# Reading a Lysine-Rimmed Greasy Patch: An Antibody Against a DUF2551 Domain

The target is a DUF2551 domain-containing protein, and the site studied here poses a mixed chemical problem. Helices present a greasy surface of isoleucine, valine, leucine and methionine, but lysines crowd around it. A binder has to bury oily side chains in the middle while satisfying positive charge at the rim. The binder is an antibody Fv, with a heavy chain (HC) and a light chain (LC).

Nothing here was tested at the bench: the structures and the effects on binding are all a model's predictions.

Target sequence: MGSIRSKIKSRVEKFIEVDSTGYRRAILCIFIKVKKATIDELHEMLGKKYNVSRNTVASMVGYIHSKLGILRSHKESYKTPMVYTLREEYLDLLMKVVNTPPESSNDAIA

Starting antibody, heavy then light chain: VH: EVQLVQSGAEVKKPGSSVKVSCKASGYTFTGDLIHWVRQAPGQGLEWIGYIFGSTGMAKYAQKFQGRVTLTSDKSTSTAYMELSSLRSEDTAVYYCARSEVLDEYLDVWGQGTTVTVSS VL: DIQMTQSPSSLSASVGDRVTITCRASEHIYNFLSWYQQKPGKVPKLLIYNANSLHEGVPSRFSGSGSGTDFTLTISSLQPEDVATYYCQHNNVIELTFGQGTRLEIK

Modelled complex:
């Protein structure tokens, strides 16, 4: 049981370790702060700081949902957008991981 | 420009409740956090919590959990803080302040609302 | 929760002096630290964010440094209008905590 939480922590750490643009960490920070959002809401909030396409945001949220396993998804009706909600049990884990700065000394391969 | 205008001073008796409003004007209410901070006479700044104006999701400092309720009205761009079971030590100036969701420094402050709790 | 401890609690200095105020976090907070100035009877005003970034309109005599747990606000040449209480504040994504404040006076 502790190994499942450890595995999720490792997945999240790897997810943001290679985050050269800062988008991945920023999406996790938004979920920690606001708990739930649609793709359009995430795109709007990220767009205040980054030049990121809606498709890129949707791709990253899909990954966070399916591979990291830290979100729930829900539609209010078939006509409304999907709402993604942070699973509350991972809040403390995520706060620790996102408060660790990404590795800054990655020498770029030209 | 974002401006935050708060409701006027309040005098309250112990055990009652107070509701302070904070109206945002000029720009976007929906992309920001509205934080609440208080300052007792001669004391420092104390963070109470924040609310996300778009969805009404709120987070509270542990000390205030259970006594504070933060709400918002998106149609009027107004945030509210309600503090219940007032005590004399709740006498303070209550500020609202704005940050962006990703940049959590408080760059716009309301003028403050003095709440006095006296028997 | 993370505690923020400022030093000194108060100080008195002369115009032209170099003034330093420190802030210590009980846990590693990277560069997630801001400094605020509150003049008597006024609302707080942001000076520095992200440890060392000067907010727009703040005089260049103000600077911030540090990372991790130890942070410093420096006024390179104290001016009469700098009489205020200074607060540090950390933000760890979901919560904010202020230091207890440092009261600065001109002697």
């Amino acid at each position: 049981m502790g190994s499942i939480r450890s595995k999720i922590k490792s997945r999240v750490e790897k997810f943001i370790e290679v985050d050269s643009t800062g988008y991945r960490r920023a999406i996790l920070c938004i979920f920690i702060k606001v708990k739930k959002a649609t793709i359009d809401e995430l795109h709007e909030m990220l767009g205040k700081k980054y030049n990121v396409s809606r498709n890129t945001v949707a791709s990253m949220v899909g990954y966070i949902h399916s591979k990291l396993g830290i979100l729930r998804s829900h539609k209010e009706s078939y006509k409304t957008p999907m709402v993604y909600t942070l699973r509350e049990e991972y809040l403390d884990l995520l706060m620790k991981v996102v408060n660790t700065p990404p590795e800054s000394s990655n020498d770029a391969i030209a | 420009e974002v401006q935050l205008v708060q409701s006027g001073a309040e005098v309250k008796k112990p055990g009652s409740s107070v509701k302070v409003s904070c109206k945002a004007s000029g720009y976007t209410f929906t992309g920001d956090l509205i934080h609440w901070v208080r300052q007792a006479p001669g004391q420092g700044l104390e963070w109470i919590g924040y609310i996300f104006g778009s969805t009404g999701m709120a987070k509270y400092a542990q000390k205030f959990q259970g006594r504070v309720t933060l709400t918002s009205d998106k149609s009027t761009s107004t945030a509210y803080m309600e503090l219940s079971s007032l005590r004399s030590e709740d006498t303070a100036v209550y500020y609202c302040a704005r940050s962006e969701v990703l940049d959590e420094y408080l760059d716009v402050w309301g003028q403050g609302t003095t709440v006095t709790v006296s028997s | 929760d993370i505690q923020m401890t400022q030093s000194p609690s108060s100080l008195s200095a002369s115009v032209g002096d170099r003034v330093t105020i420190t802030c210590r976090a009980s846990e590693h907070i990277y560069n997630f630290l801001s400094w605020y100035q509150q003049k008597p009877g006024k609302v707080p005003k942001l000076l520095i964010y992200n440890a060392n970034s000067l907010h727009e309109g703040v005089p260049s005599r103000f600077s911030g440094s540090g990372s991790g747990t130890d942070f410093t606000l420096t006024i390179s040449s104290l001016q009469p209008e700098d009489v205020a209480t200074y607060y540090c504040q950390h933000n760890n994504v979901i919560e904010l905590t202020f230091g207890q404040g440092t009261r600065l006076e001109i002697k």

Residues are numbered sequentially along each chain. In the starting model, HC V101 and L102, in CDR-H3, cover the greasy centre around target I30, M45 and L46. HC D32, D103 and E104 pair with target K48, K49 and K33. HC F52 and M57, in CDR-H2, lie on target V34, and LC V93 and I94 cover target I32 and its neighbours. Each variant below is built on the template, meaning the best design so far.

## The light-chain edge

Can the light chain grip the target's edge better? One variant combines LC Y30 to W at position 30 with LC N92 to T at position 92. Y30 packs against target P101, while N92 only grazes target N99.

Result: the pair is predicted to be neutral, and the template stays. W30 spreads over target N99, T100 and P101, as a larger aromatic ring might, but T92 still only grazes N99. HC L102 also loses its contact with target K49, which may offset the wider reach.

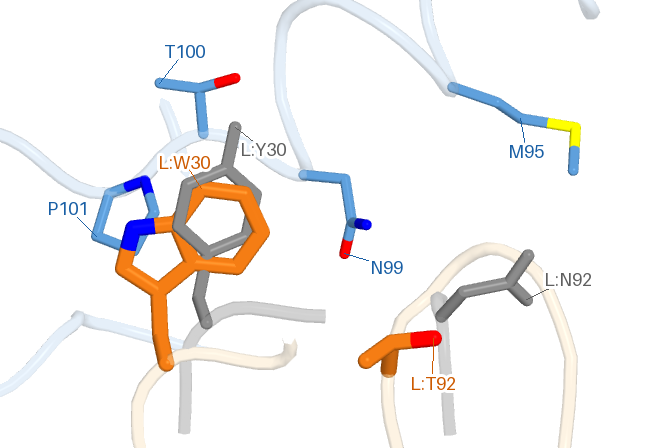
LC Y30 to W and N92 to T, with the old side chains in gray, the new ones in orange and target M95, N99, T100 and P101 in blue. The close-ups each come from a single predicted structure, whose polar contacts are dashed; the description keeps to bonds found in a majority of the models.

## CDR-H3 over the helices

Would a bigger ring fill the centre more fully? This variant joins HC V101 to F at position 101 with HC S54 to D at position 54. V101 packs on target I30, K33, V34 and M45, and its backbone hydrogen-bonds to K33. S54 lies close to target E41 without a firm contact.

Result: the variant is far less likely to bind, by the model, and is dropped. No reliable placement emerges, so there are no new contacts to read. The bulk of phenylalanine and the negative charge brought near E41 are both suspects, and the pair cannot separate them.

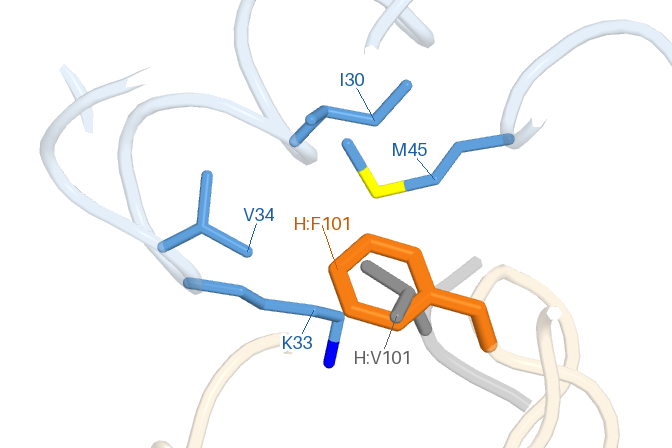
HC V101 to F beside target I30, K33, V34 and M45.

With lysines so near, could an acid replace the neighbouring leucine? HC L102 to E at position 102 is paired with LC N92 to L at position 92. L102 packs on target A26, I30, L46 and K49; N92 just brushes N99.

Result: this is strongly deleterious, as predicted, and the template is unchanged. Again the model finds no dependable pose. A charged side chain probably suits the oily surface under L102 poorly, though the LC mutation may share the blame.

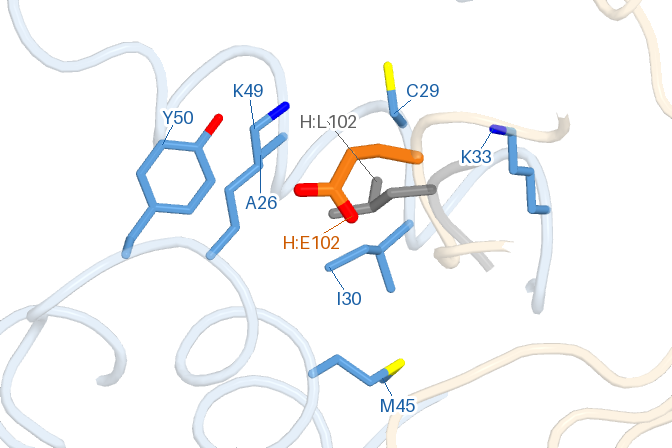
HC L102 to E beside target A26, C29, I30, K33, M45, K49 and Y50.

What if position 102 stays greasy but grows? Here HC L102 becomes W at position 102, and LC Y30 becomes I at position 30. The leucine has the same four target contacts as before, and the tyrosine packs on target P101.

Result: by the score, the variant is far inferior, so neither mutation is kept. The binding pose is lost once more. Tryptophan's size is a plausible problem, but the loss of the LC aromatic ring came with it.

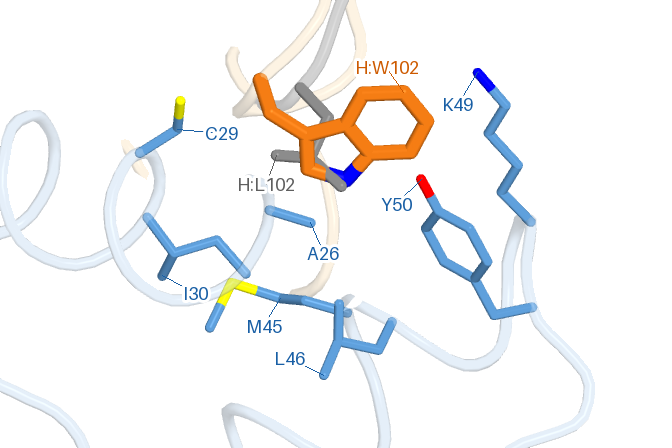
HC L102 to W beside target A26, C29, I30, M45, L46, K49 and Y50.

## CDR-H2 along the lysine-rich loop

Can a small polar residue do more? HC T55 to N at position 55 is tested alone. T55 sits in CDR-H2, where it has only a marginal contact with target E41.

Result: the mutation is predicted to be very helpful, and N55 joins the template. Its side chain hydrogen-bonds to the backbone of target V34 and K36 and packs on K36. The likely gain is an amide group that can satisfy polar backbone at the edge of the greasy patch.

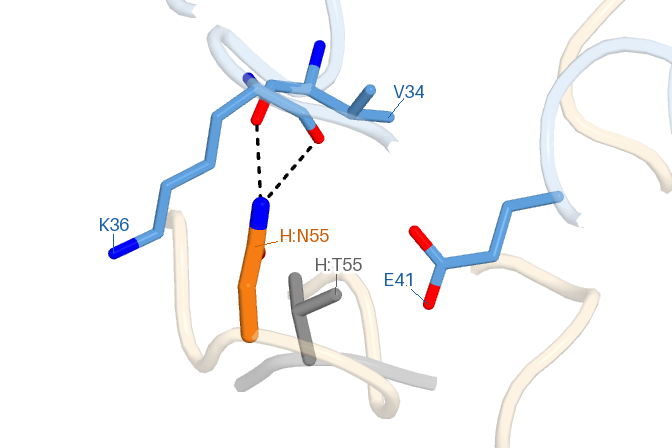
HC T55 to N beside target V34, K36 and E41.

Could the residues flanking the patch be more polar too? HC F52 to R at position 52 is combined with LC I94 to Q at position 94. F52 packs on target V34 and M45, and I94 on target M95 and N99.

Result: the model expects this variant to be far more harmful than neutral, and the template holds. R52 still covers V34 and M45 and adds a hydrogen bond to the backbone of K36, but Q94 keeps only M95. HC N55 loses both backbone hydrogen bonds and S54 loses one to E41. Crowding by the larger arginine may disturb them, though the LC change is not excluded.

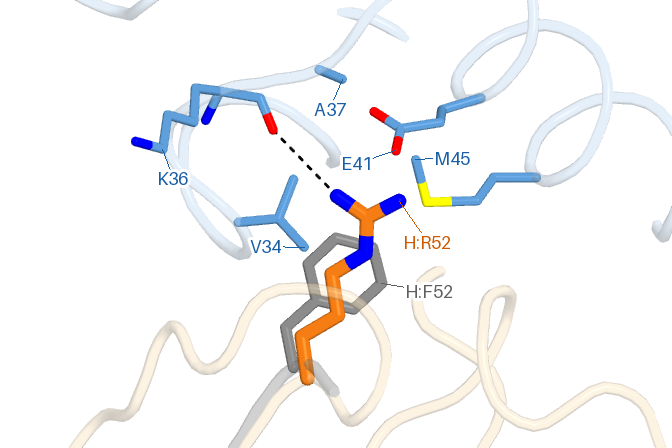
HC F52 to R beside target V34, K36, A37, E41 and M45.

Does K48 need an acid opposite it? HC D32 to Y at position 32, in CDR-H1, removes a salt bridge with target K48. It is joined by HC M57 to V at position 57, where the methionine packs on target V34 and K35.

Result: the pair is superior by the score, and both mutations enter the template. Y32 packs on K48 instead of pairing with its charge, and V57 keeps the contacts of M57. An aromatic ring can lie against a lysine's carbon chain, but which mutation brings the gain is unresolved.

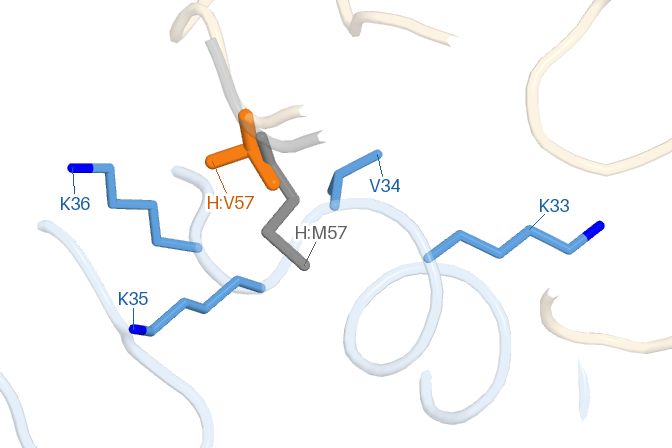
HC M57 to V beside target K33, V34, K35 and K36.

## Heavy-chain loops around K33 and K48

Can CDR-H3 shift its negative charge? HC V101 to E at position 101 puts an acid in the centre, while HC D103 to Q at position 103 removes one. V101 has its greasy contacts and K33 backbone bond; D103 forms a salt bridge with target K49.

Result: this is predicted to be highly deleterious, and the template remains. The model offers no trustworthy interface. One likely cost is placing charge where V101 met an oily surface, another is giving up the charge opposite K49.

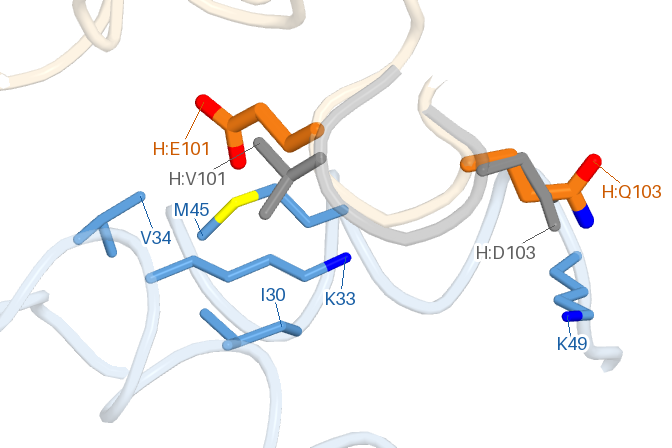
HC V101 to E and D103 to Q, laid onto the earlier design's pose, beside target I30, K33, V34, M45 and K49.

Would a longer amide work as well as asparagine? HC N55 to Q at position 55 comes with HC L33 to I at position 33. N55 holds the backbone of target V34 and K36, and L33 scarcely reaches V34.

Result: the variant is much less likely to bind, by the model, so N55 and L33 stay. Q55 still packs on K36 but hydrogen-bonds to E41 rather than to the backbone, while I33 now packs on K33. The extra length of glutamine may misplace its amide, although I33 could contribute.

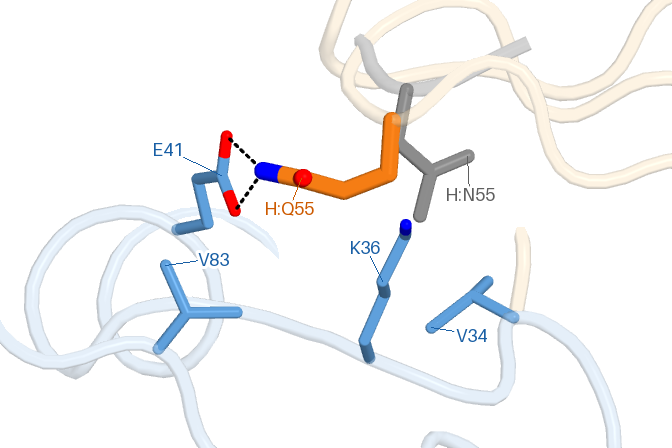
HC N55 to Q beside target V34, K36, E41 and V83.

How much side chain is needed at two other contacts? HC E100 to D at position 100 shortens an acid that packs on target K48. LC V93 to G at position 93 strips a side chain that packs on target I32, K33 and V98.

Result: together they are predicted to be harmful, and the template is kept. D100 and G93 retain only faint contacts, despite new backbone hydrogen bonds from HC G31 to K48 and LC N92 to N99. Lost side-chain surface is the simplest explanation, with the two mutations' shares unknown.

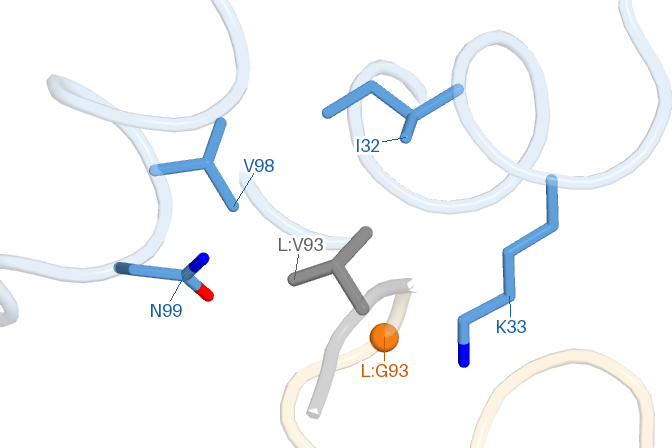
LC V93 to G beside target I32, K33, V98 and N99.

Is tyrosine acceptable in the centre? HC V101 to Y at position 101 is tried by itself, replacing the valine that packs on target I30, K33, V34 and M45.

Result: the mutation is far inferior by the score, and V101 stays. Y101 keeps the backbone bond to K33 but packs on M45 and K48, losing the rest of the greasy contact. HC Y32 and E100 also lose their packing on K48. A large, partly polar ring seems too big for valine's place, and here no second mutation clouds the reading.

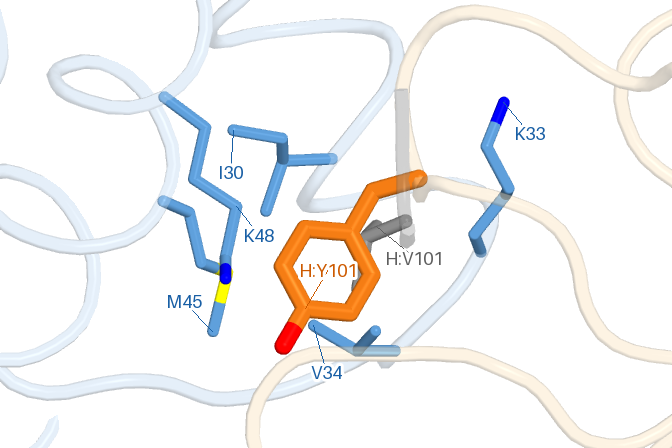
HC V101 to Y beside target I30, K33, V34, M45 and K48.

## CDR-H2 and CDR-H3 side by side

What does the N55 side chain itself contribute? HC N55 to G at position 55 removes it, and with it the means of bonding to the backbone of target V34 and K36.

Result: the loss is predicted to be severely deleterious, so N55 remains. G55 makes no lasting contact, and HC V57 lets go of V34. New LC contacts with N99 do not make up for it. As a single mutation, this points to the asparagine side chain as a major contributor.

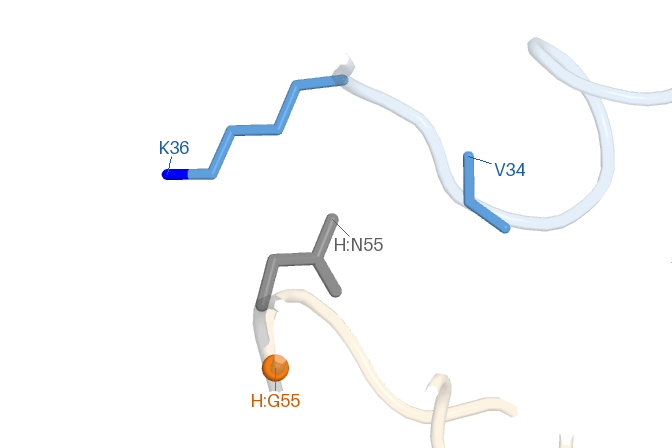
HC N55 to G beside target V34 and K36.

Could a positive charge work at the centre? HC V101 to K at position 101 is combined with HC S54 to N at position 54. V101 makes its usual greasy contacts, and S54 now hydrogen-bonds to target E41.

Result: binding is far less likely, by the model, and the template stands. N54 keeps the bond to E41, but K101 only skims K33, E44 and M45. A lysine there trades oily contact for charge close to the target's own K33, a probable cause given that E41 is still satisfied.

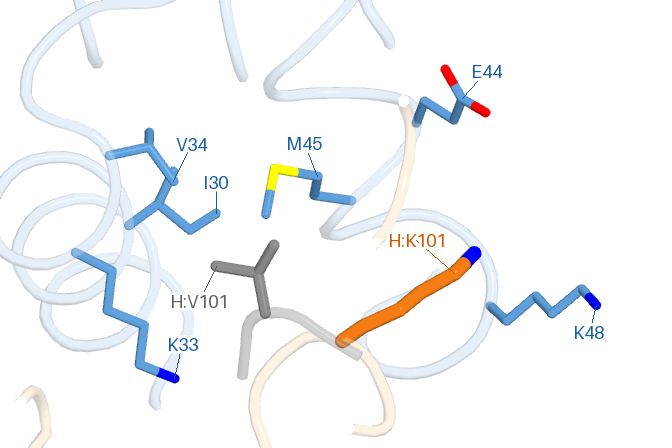
HC V101 to K beside target I30, K33, V34, E44, M45 and K48.

Can a differently branched greasy residue serve at 102? HC L102 to I at position 102 is joined by HC Y50 to R at position 50. L102 packs on target A26, I30 and L46; Y50 packs on K33 and hydrogen-bonds to its backbone.

Result: the variant is predicted to be harmless but no better, so the template does not change. I102 packs on I30, L46 and K49 and gains a backbone hydrogen bond to K33, while R50 hardly meets K33. Isoleucine's similar size and greasiness may explain the tolerance, perhaps offsetting the weaker R50.

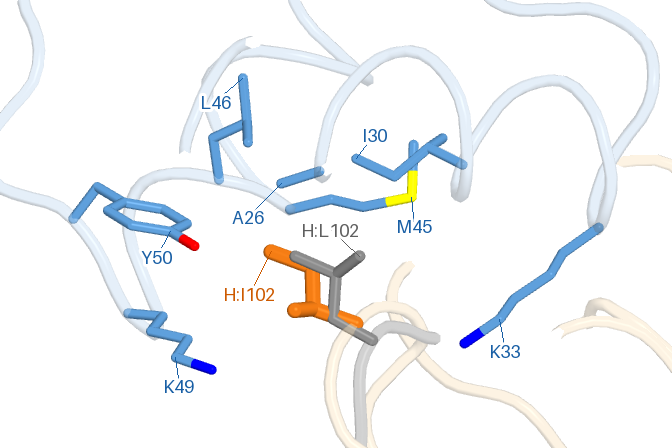
HC L102 to I beside target A26, I30, K33, M45, L46, K49 and Y50.

## CDR-H1 and the light-chain greasy contact

Is the Y32 ring needed, and can the light chain bury more? HC Y32 to A at position 32 removes packing on target K48. LC V93 to L at position 93 enlarges a side chain on target I32, K33 and V98.

Result: the pair is predicted to be beneficial, and both mutations are carried forward. A32 touches nothing steadily, but HC E100 now forms a salt bridge with K48. L93 adds C29 and N99 to its contacts, as a larger greasy side chain might. The credit cannot yet be divided.

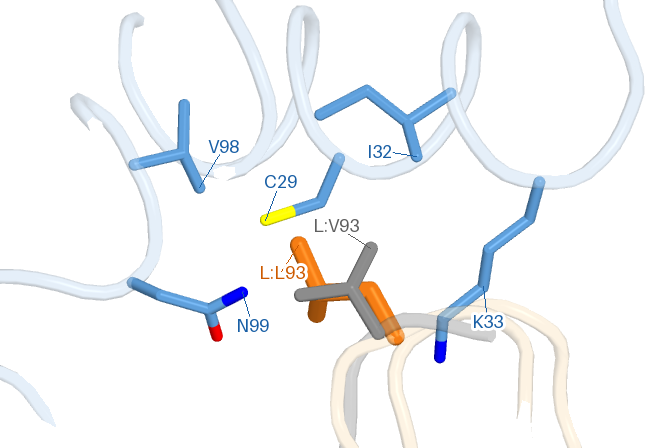
LC V93 to L beside target C29, I32, K33, V98 and N99.

Can other large residues hold the flanks? HC F52 to M at position 52 is paired with LC I94 to Y at position 94. F52 packs on target V34 and M45, and I94 on I32, L91 and M95.

Result: by the score the variant is inferior, and it is set aside. M52 keeps both contacts of F52, but Y94 moves to N99 and abandons the greasy trio. That shift is a likely cost, though losing the ring at 52 may matter too.

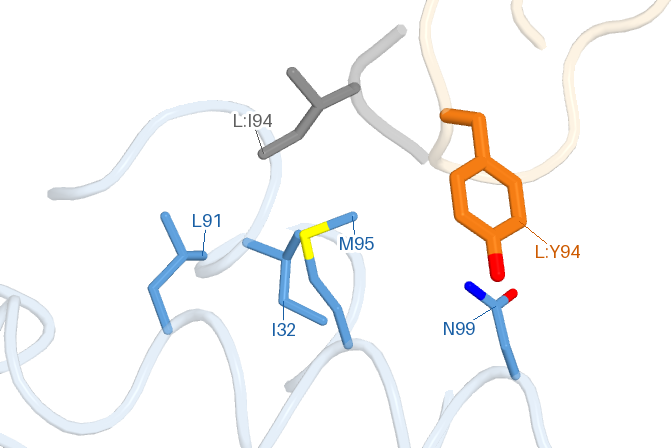
LC I94 to Y beside target I32, L91, M95 and N99.

With L93 in place, would tyrosine be better again at 32? HC A32 to Y at position 32 is tested alone, starting from an alanine without a steady target contact.

Result: the mutation is predicted to be harmful, and A32 stays. Y32 packs on K48 again, but the E100 salt bridge with K48 disappears, as does HC L102's contact with L46. The ring probably competes with the acid for the same lysine.

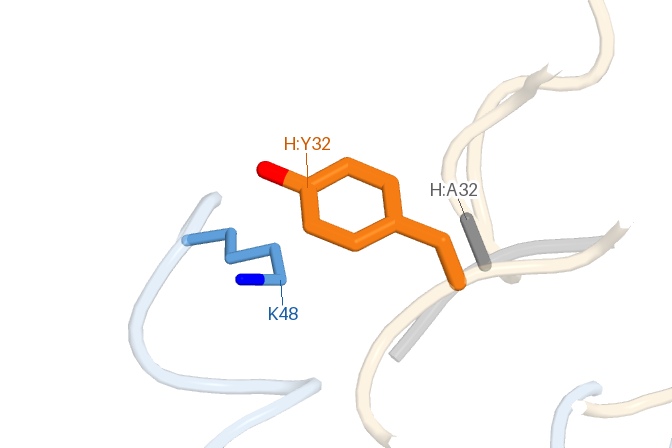
HC A32 to Y beside target K48.

Can CDR-H1 use the target's acidic E44? HC T28 to R at position 28 puts a positive charge near it, where the threonine makes only slight contact.

Result: the mutation is predicted to be neutral, and T28 is retained. R28 does form a salt bridge with E44, as opposite charges can, but LC L93 loses its contact with V98. The contacts alone do not settle why the new bridge brings no gain.

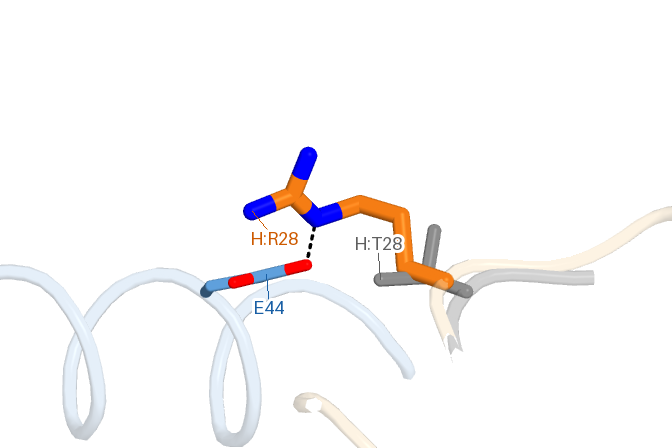
HC T28 to R beside target E44.

## The best design

The best design by the model is the template left standing: the start plus HC D32 to A, T55 to N and M57 to V, and LC V93 to L. It is predicted to be far superior to the start.

Final antibody, heavy then light chain: VH: EVQLVQSGAEVKKPGSSVKVSCKASGYTFTGALIHWVRQAPGQGLEWIGYIFGSNGVAKYAQKFQGRVTLTSDKSTSTAYMELSSLRSEDTAVYYCARSEVLDEYLDVWGQGTTVTVSS VL: DIQMTQSPSSLSASVGDRVTITCRASEHIYNFLSWYQQKPGKVPKLLIYNANSLHEGVPSRFSGSGSGTDFTLTISSLQPEDVATYYCQHNNLIELTFGQGTRLEIK

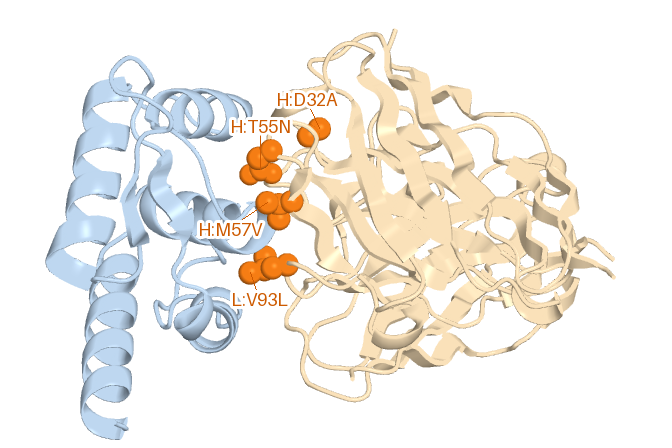
The whole final complex, with the target in pale blue, the binder in pale orange and the side chains that differ from the start as orange spheres.

## What this target wants from a binder

The predictions favor a compact greasy residue at the centre. HC V101 is the clearest case: F, E, Y and K all fare far worse, and Y does so alone. At HC 102, leucine is the safe choice and isoleucine seems tolerated, while E and W fail in company with other mutations.

On CDR-H2, position 55 wants asparagine, whose side chain reaches the backbone of target V34 and K36. Threonine and glycine are much worse in single comparisons, and glutamine is too, alongside a second mutation. F52 is worth keeping, although R and M there were never tested alone.

Around the rim, the predictions favor acids that meet lysines: HC E100 with K48, D103 with K49 and E104 with K33. At HC 32, small alanine beats tyrosine directly, perhaps because it leaves K48 to E100. An added charge pair is no guarantee of gain, as R28 shows.

On the light chain, greasy side chains suit positions 93 and 94, with leucine at 93 and isoleucine at 94 in the best design. Evidence against glycine at 93, and against glutamine or tyrosine at 94, comes only from paired mutations. Avoid bulk or charge at HC 101, and treat the lessons from pairs as leads to test singly.